The target was the heme-degrading monooxygenase HmoA from Variovorax: MIKHIVMWKLRGETPEQRRQNAGQLAESFHSLRGRIPGLLHLEIGIDTSGVDYACDVVLYSEFASQADLEAYASHPEHLRVKREVGNLRIARHQVDYFTTRLAA

The starting nanobody, numbered sequentially along its chain, was: QLQLVESGGGLVQAGGSMRLSCAASGTFEIEAVGWHRQAPGKQRELVARIADGSTHYDDSVKGRFTISRDNTKNTVYLQMNSLKVEDTAVYYCAADLDWDPYSKYDSFVYWGQGTQVTVSS

Here is the predicted structure of the unmutated complex.
Amino acid sequence: MIKHIVMWKLRGETPEQRRQNAGQLAESFHSLRGRIPGLLHLEIGIDTSGVDYACDVVLYSEFASQADLEAYASHPEHLRVKREVGNLRIARHQVDYFTTRLAA
Amino acid sequence: QLQLVESGGGLVQAGGSMRLSCAASGTFEIEAVGWHRQAPGKQRELVARIADGSTHYDDSVKGRFTISRDNTKNTVYLQMNSLKVEDTAVYYCAADLDWDPYSKYDSFVYWGQGTQVTVSS
Repeated sequence: MIKHIVMWKLRGETPEQRRQNAGQLAESFHSLRGRIPGLLHLEIGIDTSGVDYACDVVLYSEFASQADLEAYASHPEHLRVKREVGNLRIARHQVDYFTTRLAA
Repeated sequence: QLQLVESGGGLVQAGGSMRLSCAASGTFEIEAVGWHRQAPGKQRELVARIADGSTHYDDSVKGRFTISRDNTKNTVYLQMNSLKVEDTAVYYCAADLDWDPYSKYDSFVYWGQGTQVTVSS
């Protein structure tokens, strides 16, 4: 299983504008649920800390395999979301890593 | 939405040179730009890409084509030298505003209308 974690800073002159943009982004990404092969979990988190060095939003996702993550990058539904989000994202930071689930 | 406008195409003799330009309109910061081409009866193919300072070229154009970026004008160039009749195609500019390291040539979301390049023998 692959954890795919991306944090963005968002466009907006005020904290309120950035929160509204985060909400719009979250709506678009949530629409991917059930549409992406191998996407096991999807969560959008909006920063509550407000510290100067925080990003505004995080995408936390889990994929069944590296191949599923790579196919996601070019998937038509993902490309639709990228178009919907447009230029709201102005900085990107990312960590991908392999993990195994503990026995449930 | 982001709009991409290609220019610089036209007719050139084999062995000649030509430079294509791709200008982006709007207040968008572009992470990646790719030049693609489609010859008559063929599939569209990636020719060159520039992303985060890194470049990639199709084997058929390595050493002859150079992609470069002018961030002050939000413009990307494709310098084409030693042109061959086989380079005849419609050339398209494509862009991505948030380049994913797993992205491939078919992952670009914004496309220009294309510019014709014709290389005569």

All structures and outcomes here came from computational prediction, and none was measured in the lab.

The first mutant was F28L/W99P/Y102L/S103D. The binder's Phe28, in CDR1, lay against target Asn87. In CDR3, Tyr102 rested on the target's Leu69, Glu70 and Asp96, hydrogen bonding to the last, while Trp99 and Ser103 only grazed the surface. The mutant scored far below the starting design, which remained the baseline. It could not be placed reliably on the target. Losing the tyrosine's ring and hydroxyl may have contributed, but no change was isolated.

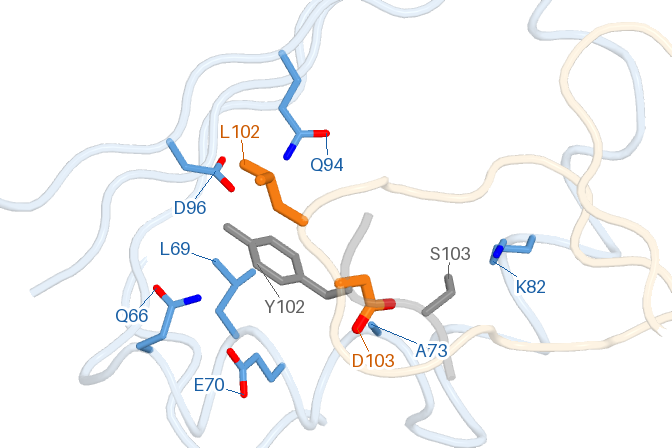
Y102L and S103D are overlaid on the starting pose near target Leu69, Glu70, Ala73, Lys82 and Asp96, with old side chains gray, new ones orange and target residues blue. In every panel, a dashed line is a polar contact in that particular model; some don't hold up in repeat predictions, and the text doesn't count them.

S103T altered only the serine that brushed target Ala73 and Lys82. It scored below the baseline, and its pose was uncertain. Threonine's extra methyl group may have crowded the site or shifted the loop's preferred shape.

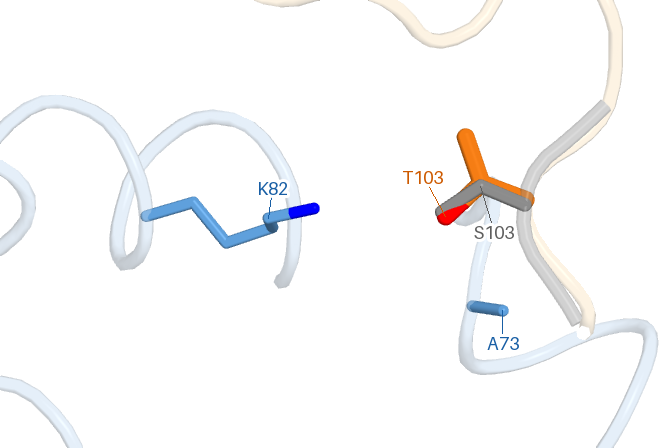
S103T is shown with target Ala73 and Lys82.

Next came F28Y/H56K/K104R/V109P. Binder Phe28 touched target Asn87, and Val109 in CDR3 sat against the target's helical Leu79 and Arg83. The binder's His56 (CDR2) and Lys104 (CDR3) had no steady partners. The modelled interface improved, and this became the baseline. Tyr28 kept the old contact, Arg104 reached target Ser74, and Pro109 lay against target Lys82 with a backbone hydrogen bond to Arg83. Binder Asp98 also gained a backbone hydrogen bond to that lysine, and binder Tyr110 settled against that arginine. Proline may have steadied CDR3 along the helix, though any of the changes could have contributed.

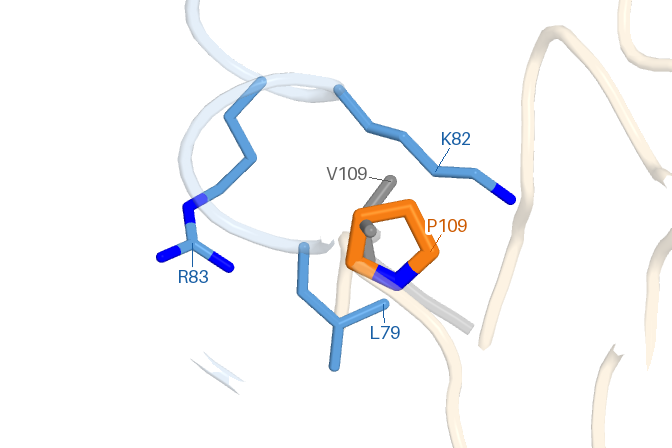
V109P is shown beside target Leu79, Lys82 and Arg83.

D96E/L97V/D98I/P109T changed that proline and three more CDR3 residues. Binder Asp96 formed a salt bridge with target Lys82, and Leu97 covered the target's Gly86 and Asn87. Asp98 hydrogen bonded to target Trp8 and paired with the target's Arg89 and Arg92. The set was predicted to destabilize the complex severely, leaving no dependable pose. An uncharged isoleucine facing two arginines was one plausible cause.

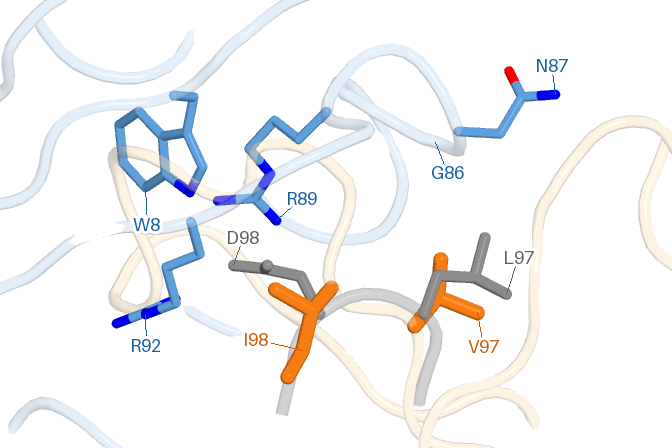
D98I and L97V are overlaid on the baseline pose near target Trp8, Gly86, Asn87, Arg89 and Arg92.

In D100I/P101E/P109D/Y110W, the outgoing Asp100 had made only glancing contacts, Pro101 had touched target Gln94, and Pro109 and Tyr110 had rested on the target's Lys82 and Arg83. The modelled interface deteriorated sharply. No trustworthy placement emerged, perhaps because removing two prolines left CDR3 too flexible.

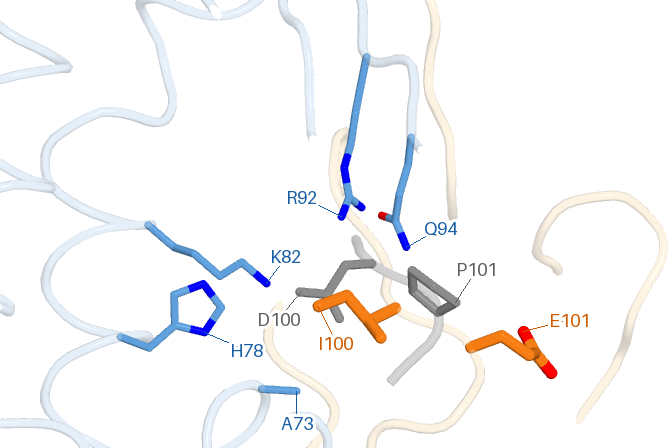
D100I and P101E appear with target Ala73, His78, Lys82, Arg92 and Gln94.

Y28N/D98Q/S103D/R104H replaced the tyrosine on target Asn87, the aspartate paired with target Arg89 and Arg92, the lightly engaged serine and the arginine on target Ser74. This mutant scored far below the baseline, with its position unresolved. Glutamine can hydrogen bond but cannot form salt bridges, which may explain part of the drop.

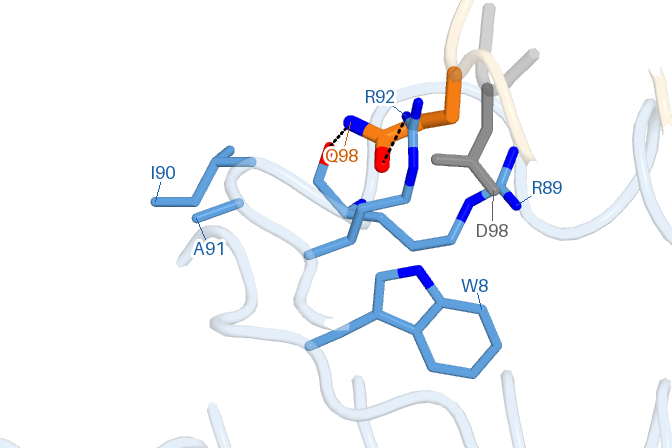
D98Q is shown near target Trp8, Arg89 and Arg92.

Y28I/V33A/L97P/S107V followed. Binder Tyr28 and Leu97 leaned on the target loop around Asn87, Ser107 in CDR3 touched target Ser74, and Val33 in CDR1 had no steady contact. A large destabilization was predicted. Ile28 still met target Asn87 and Val107 added target Leu79, but Pro97 lost the leucine's contacts. That loss, or proline's restriction of the backbone, could have outweighed the added packing.

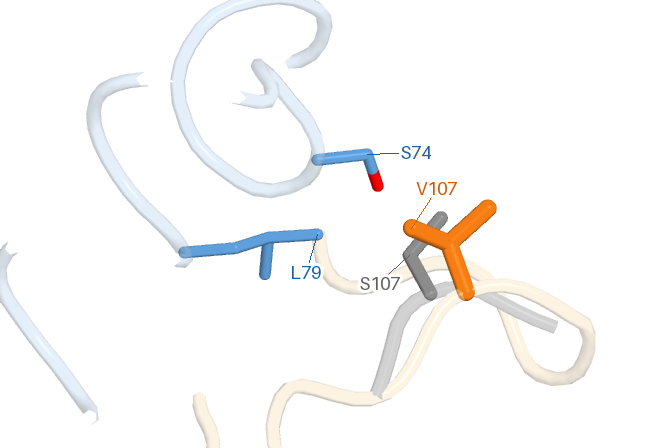
S107V is shown with target Ser74 and Leu79.

L97R/D98R/Y102F/F108I lay entirely within CDR3. Leu97 and Asp98 engaged the target stretch from Gly86 to Arg92, Tyr102 hydrogen bonded to target Asp96, and Phe108 skimmed target Leu79. The modelled interface deteriorated badly, and the new contacts could not be assigned. Charge repulsion was a reasonable suspect, since two arginines had been introduced close to the target's own.

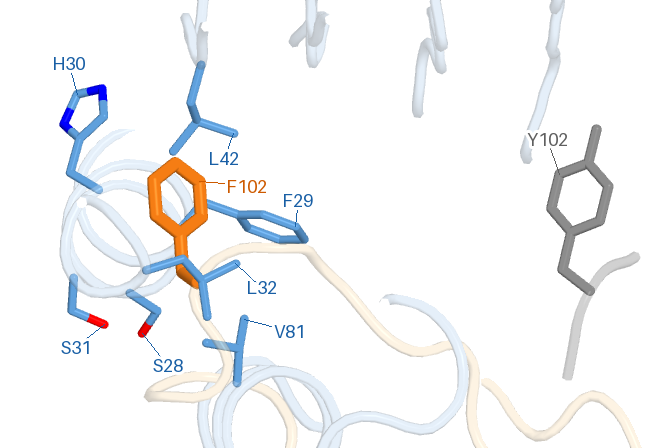
Y102F is overlaid on the baseline pose, with target residues including Phe29, Leu32, Leu42 and Val81.

A51V/D52R/W99Y/S107A combined two CDR2 positions lacking steady contacts with Trp99, which grazed target Arg92, and Ser107, which lay on target Ser74. It was predicted to stabilize the complex, so all four changes were carried forward. Tyr99 and Ala107 touched what their predecessors had, and the CDR2 pair stayed out of contact. Elsewhere, binder Gln1 gained a hydrogen bond to the backbone of target Arg83, and binder Asp100 closed on target Ala73. The contacts did not reveal which change was responsible.

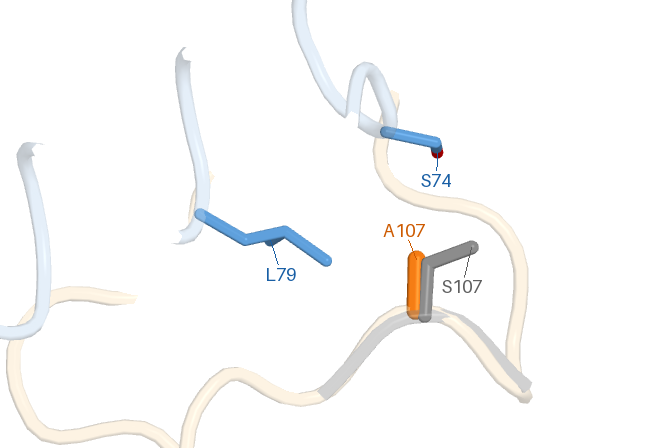
S107A appears beside target Ser74 and Leu79.

V33A was then tried alone, shortening a CDR1 side chain with no regular target partner. It scored about level with the baseline and was not kept. Ala33 made no steady contact either. The hydrogen bond from binder Gln1 disappeared, suggesting that it had been worth little.

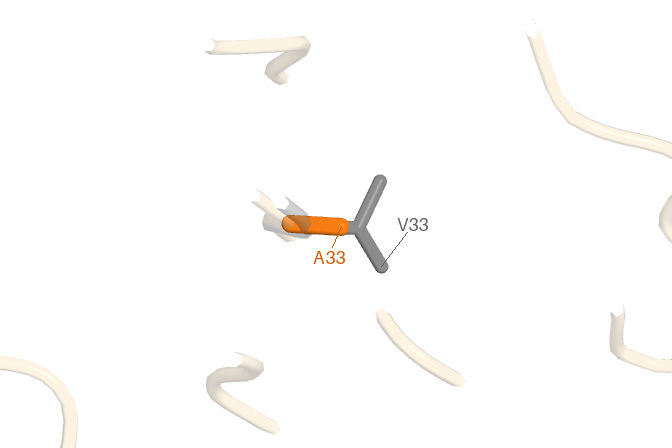
V33A is shown with no target residue close enough to draw.

D98N/Y102F/F108V/P109S changed the binder's acid at target Arg89 and Arg92, its tyrosine at target Asp96, its phenylalanine near target Leu79 and its proline on target Lys82. The result fell far below the baseline, without a credible pose. Asparagine and phenylalanine resemble the residues they replaced but lack a charge and a hydroxyl, respectively. Either loss could have mattered, as could that of the proline.

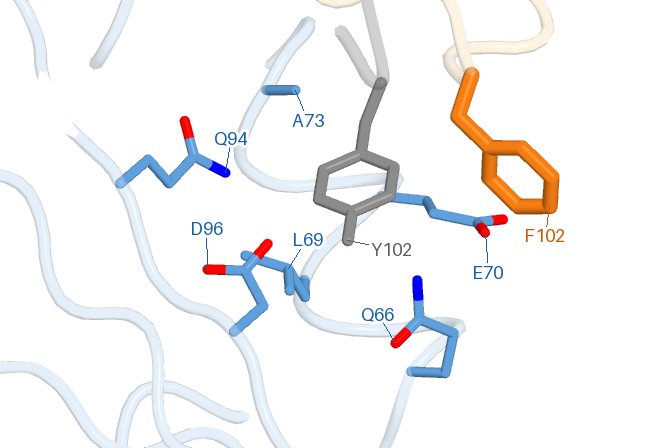
Y102F is overlaid on the baseline pose near target Gln66, Leu69, Glu70 and Asp96.

The next mutant was D96T/D98Q/Y102N/Y110W. The two binder aspartates formed salt bridges with the target's Lys82, Arg89 and Arg92, while Tyr102 lay on target Leu69 and Glu70, and Tyr110 on target Arg83. The complex was predicted to be much less stable, and its geometry was uncertain. Removing two acids from opposite a basic surface probably played a part.

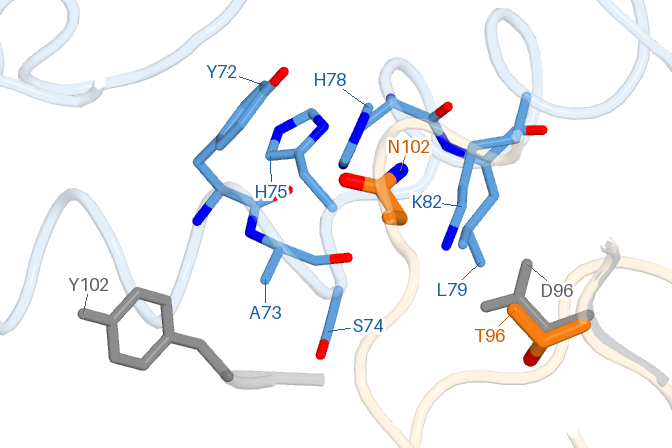
Y102N and D96T are overlaid on the baseline pose near target Tyr72, Ala73, His78 and Lys82.

Y99W restored the original tryptophan where tyrosine just reached target Arg92. The modelled interface was essentially unchanged, and Tyr99 stayed. Tryptophan made the same faint contact, so W99Y was unlikely to have driven the earlier gain.

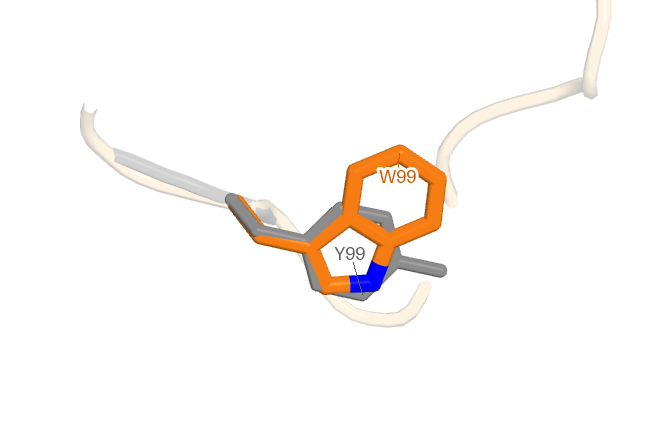
Y99W is shown without any target residue near enough to include.

D98E added a methylene to the binder acid that hydrogen bonded to target Trp8 and paired with target Arg89 and Arg92. It scored above the baseline and replaced it. Glu98 kept those interactions and the backbone hydrogen bond to target Lys82, and now also packed against Arg92. Binder Asp100 lost a salt bridge to that arginine, and binder Gln1 lost its hydrogen bond. The longer side chain presumably fitted the arginine pair better while supplying the same charge.

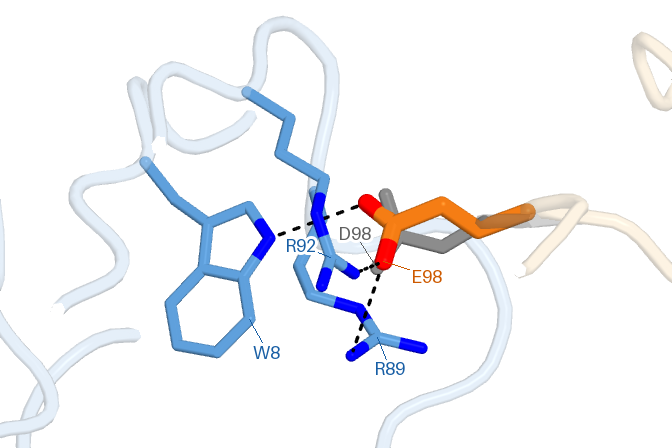
D98E is shown with target Trp8, Arg89 and Arg92.

P109V put the starting valine back in place of the proline, which lay on target Lys82 and made a backbone hydrogen bond to Arg83. This was predicted to destabilize the complex greatly. Valine retained both interactions and even added packing against target Arg83, so the contacts did not explain the result. Proline's ring probably held the loop in a suitable shape, which would fit the poor showing of the mutants carrying threonine, aspartate or serine here.

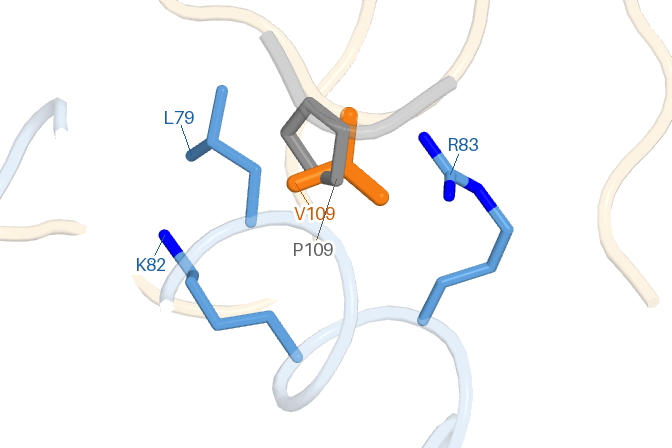
P109V appears with target Leu79, Lys82 and Arg83.

Y28I/I30L/R104P/A107V spanned CDR1 and CDR3. Binder Tyr28 sat on target Asn87, binder Ile30 had no steady partner, and Arg104 and Ala107 both touched target Ser74, the arginine also through a backbone hydrogen bond. The modelled interface deteriorated. Ile28 scarcely reached Asn87 and Pro104 lacked the hydrogen bond, although Val107 gained target Leu79 and Glu98 packed against target Trp8. Proline's missing amide hydrogen or the smaller residue at 28 might have been responsible.

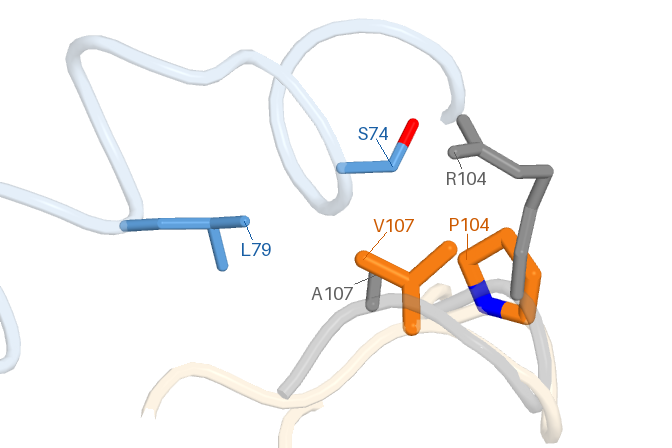
A107V and R104P are shown beside target Ser74 and Leu79.

L97S swapped the leucine covering target Gly86 and Asn87 for a small polar residue. The mutant scored below the baseline. Serine only brushed Gly86, and binder Tyr28 picked up contact with that glycine. Binder Glu31 gained a salt bridge to target Arg92, but binder Arg52 brought a like charge close to it. The leucine's bulk seemed to matter for covering this loop.

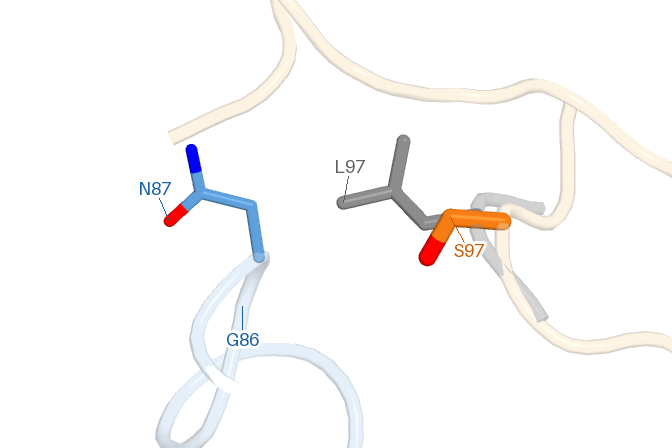
L97S is shown with target Gly86 and Asn87.

E98L placed a hydrocarbon side chain where glutamate engaged the target's Trp8, Arg89 and Arg92. The modelled interface deteriorated severely. Leu98 kept only its packing on Arg89, with the salt bridges and hydrogen bonds gone. Farther along CDR3, Tyr102 gained packing on target Asp96 but lost a hydrogen bond to target Gln66, Arg104 lost its bond to target Ser74, and Pro109 came off target Lys82. The acid apparently helped to seat the whole loop.

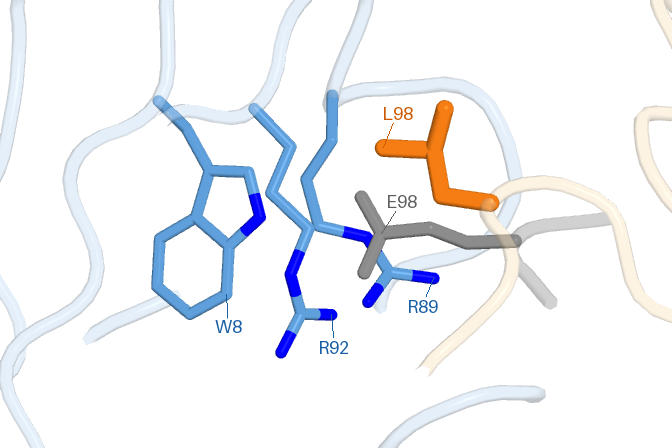
E98L appears beside target Trp8, Arg89 and Arg92.

Y110N exchanged the CDR3 ring lying against target Arg83 for a short amide. It scored far below the baseline. Asn110 hardly reached the arginine, suggesting that the broad aromatic surface had supplied important packing.

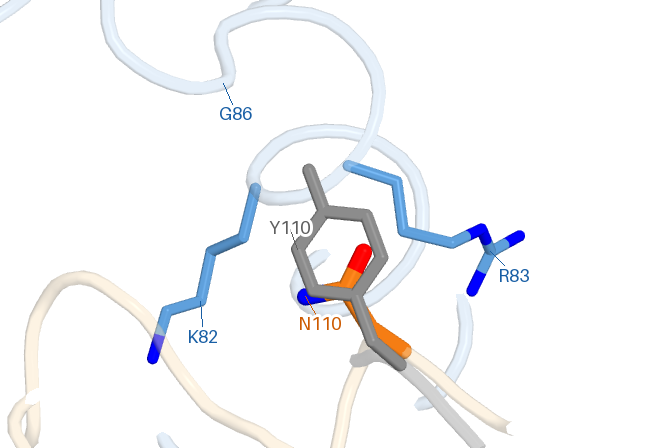
Y110N is shown near target Lys82, Arg83 and Gly86.

The best design overall was the baseline established by D98E, carrying F28Y/A51V/D52R/H56K/D98E/W99Y/K104R/S107A/V109P. It scored far above the starting nanobody, and its interface was predicted with confidence.

Its sequence was: QLQLVESGGGLVQAGGSMRLSCAASGTYEIEAVGWHRQAPGKQRELVARIVRGSTKYDDSVKGRFTISRDNTKNTVYLQMNSLKVEDTAVYYCAADLEYDPYSRYDAFPYWGQGTQVTVSS

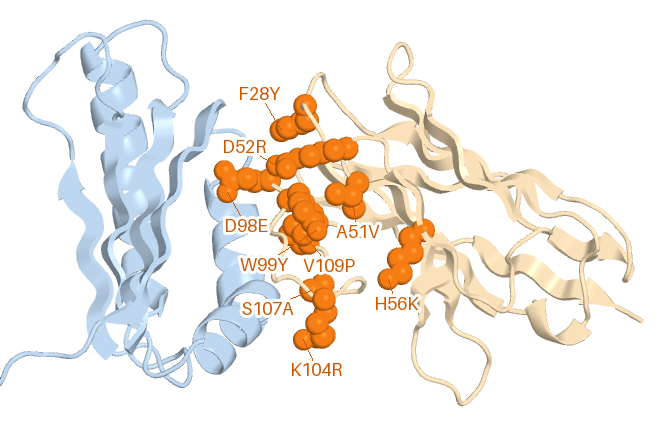
The whole final complex is shown with the target pale blue, the binder pale orange and the side chains that differ from the start as orange spheres.

The predictions favored a binder that met HmoA mainly through CDR3. Single changes gave the clearest case for four binder positions. Position 98 needed an acid facing the target's Trp8, Arg89 and Arg92, with glutamate preferred over aspartate. Proline suited 109 beside target Lys82, tyrosine suited 110 against target Arg83, and a bulky hydrophobic leucine suited 97 over target Gly86 and Asn87.

Other modelled contacts were never tested singly and were less certain. Binder Asp96 paired with target Lys82, and binder Tyr102 lay on the target's Leu69 and Glu70 while hydrogen bonding to its Gln66 and Asp96. Binder Tyr28 covered target Asn87, Asp100 met target Ala73, and Arg104 and Ala107 touched target Ser74.

The predictions tolerated alanine at binder position 33 and either tyrosine or tryptophan at 99. They argued against removing the charge at 98, replacing Pro109, putting small polar residues at 97 or 110, or enlarging Ser103 to threonine.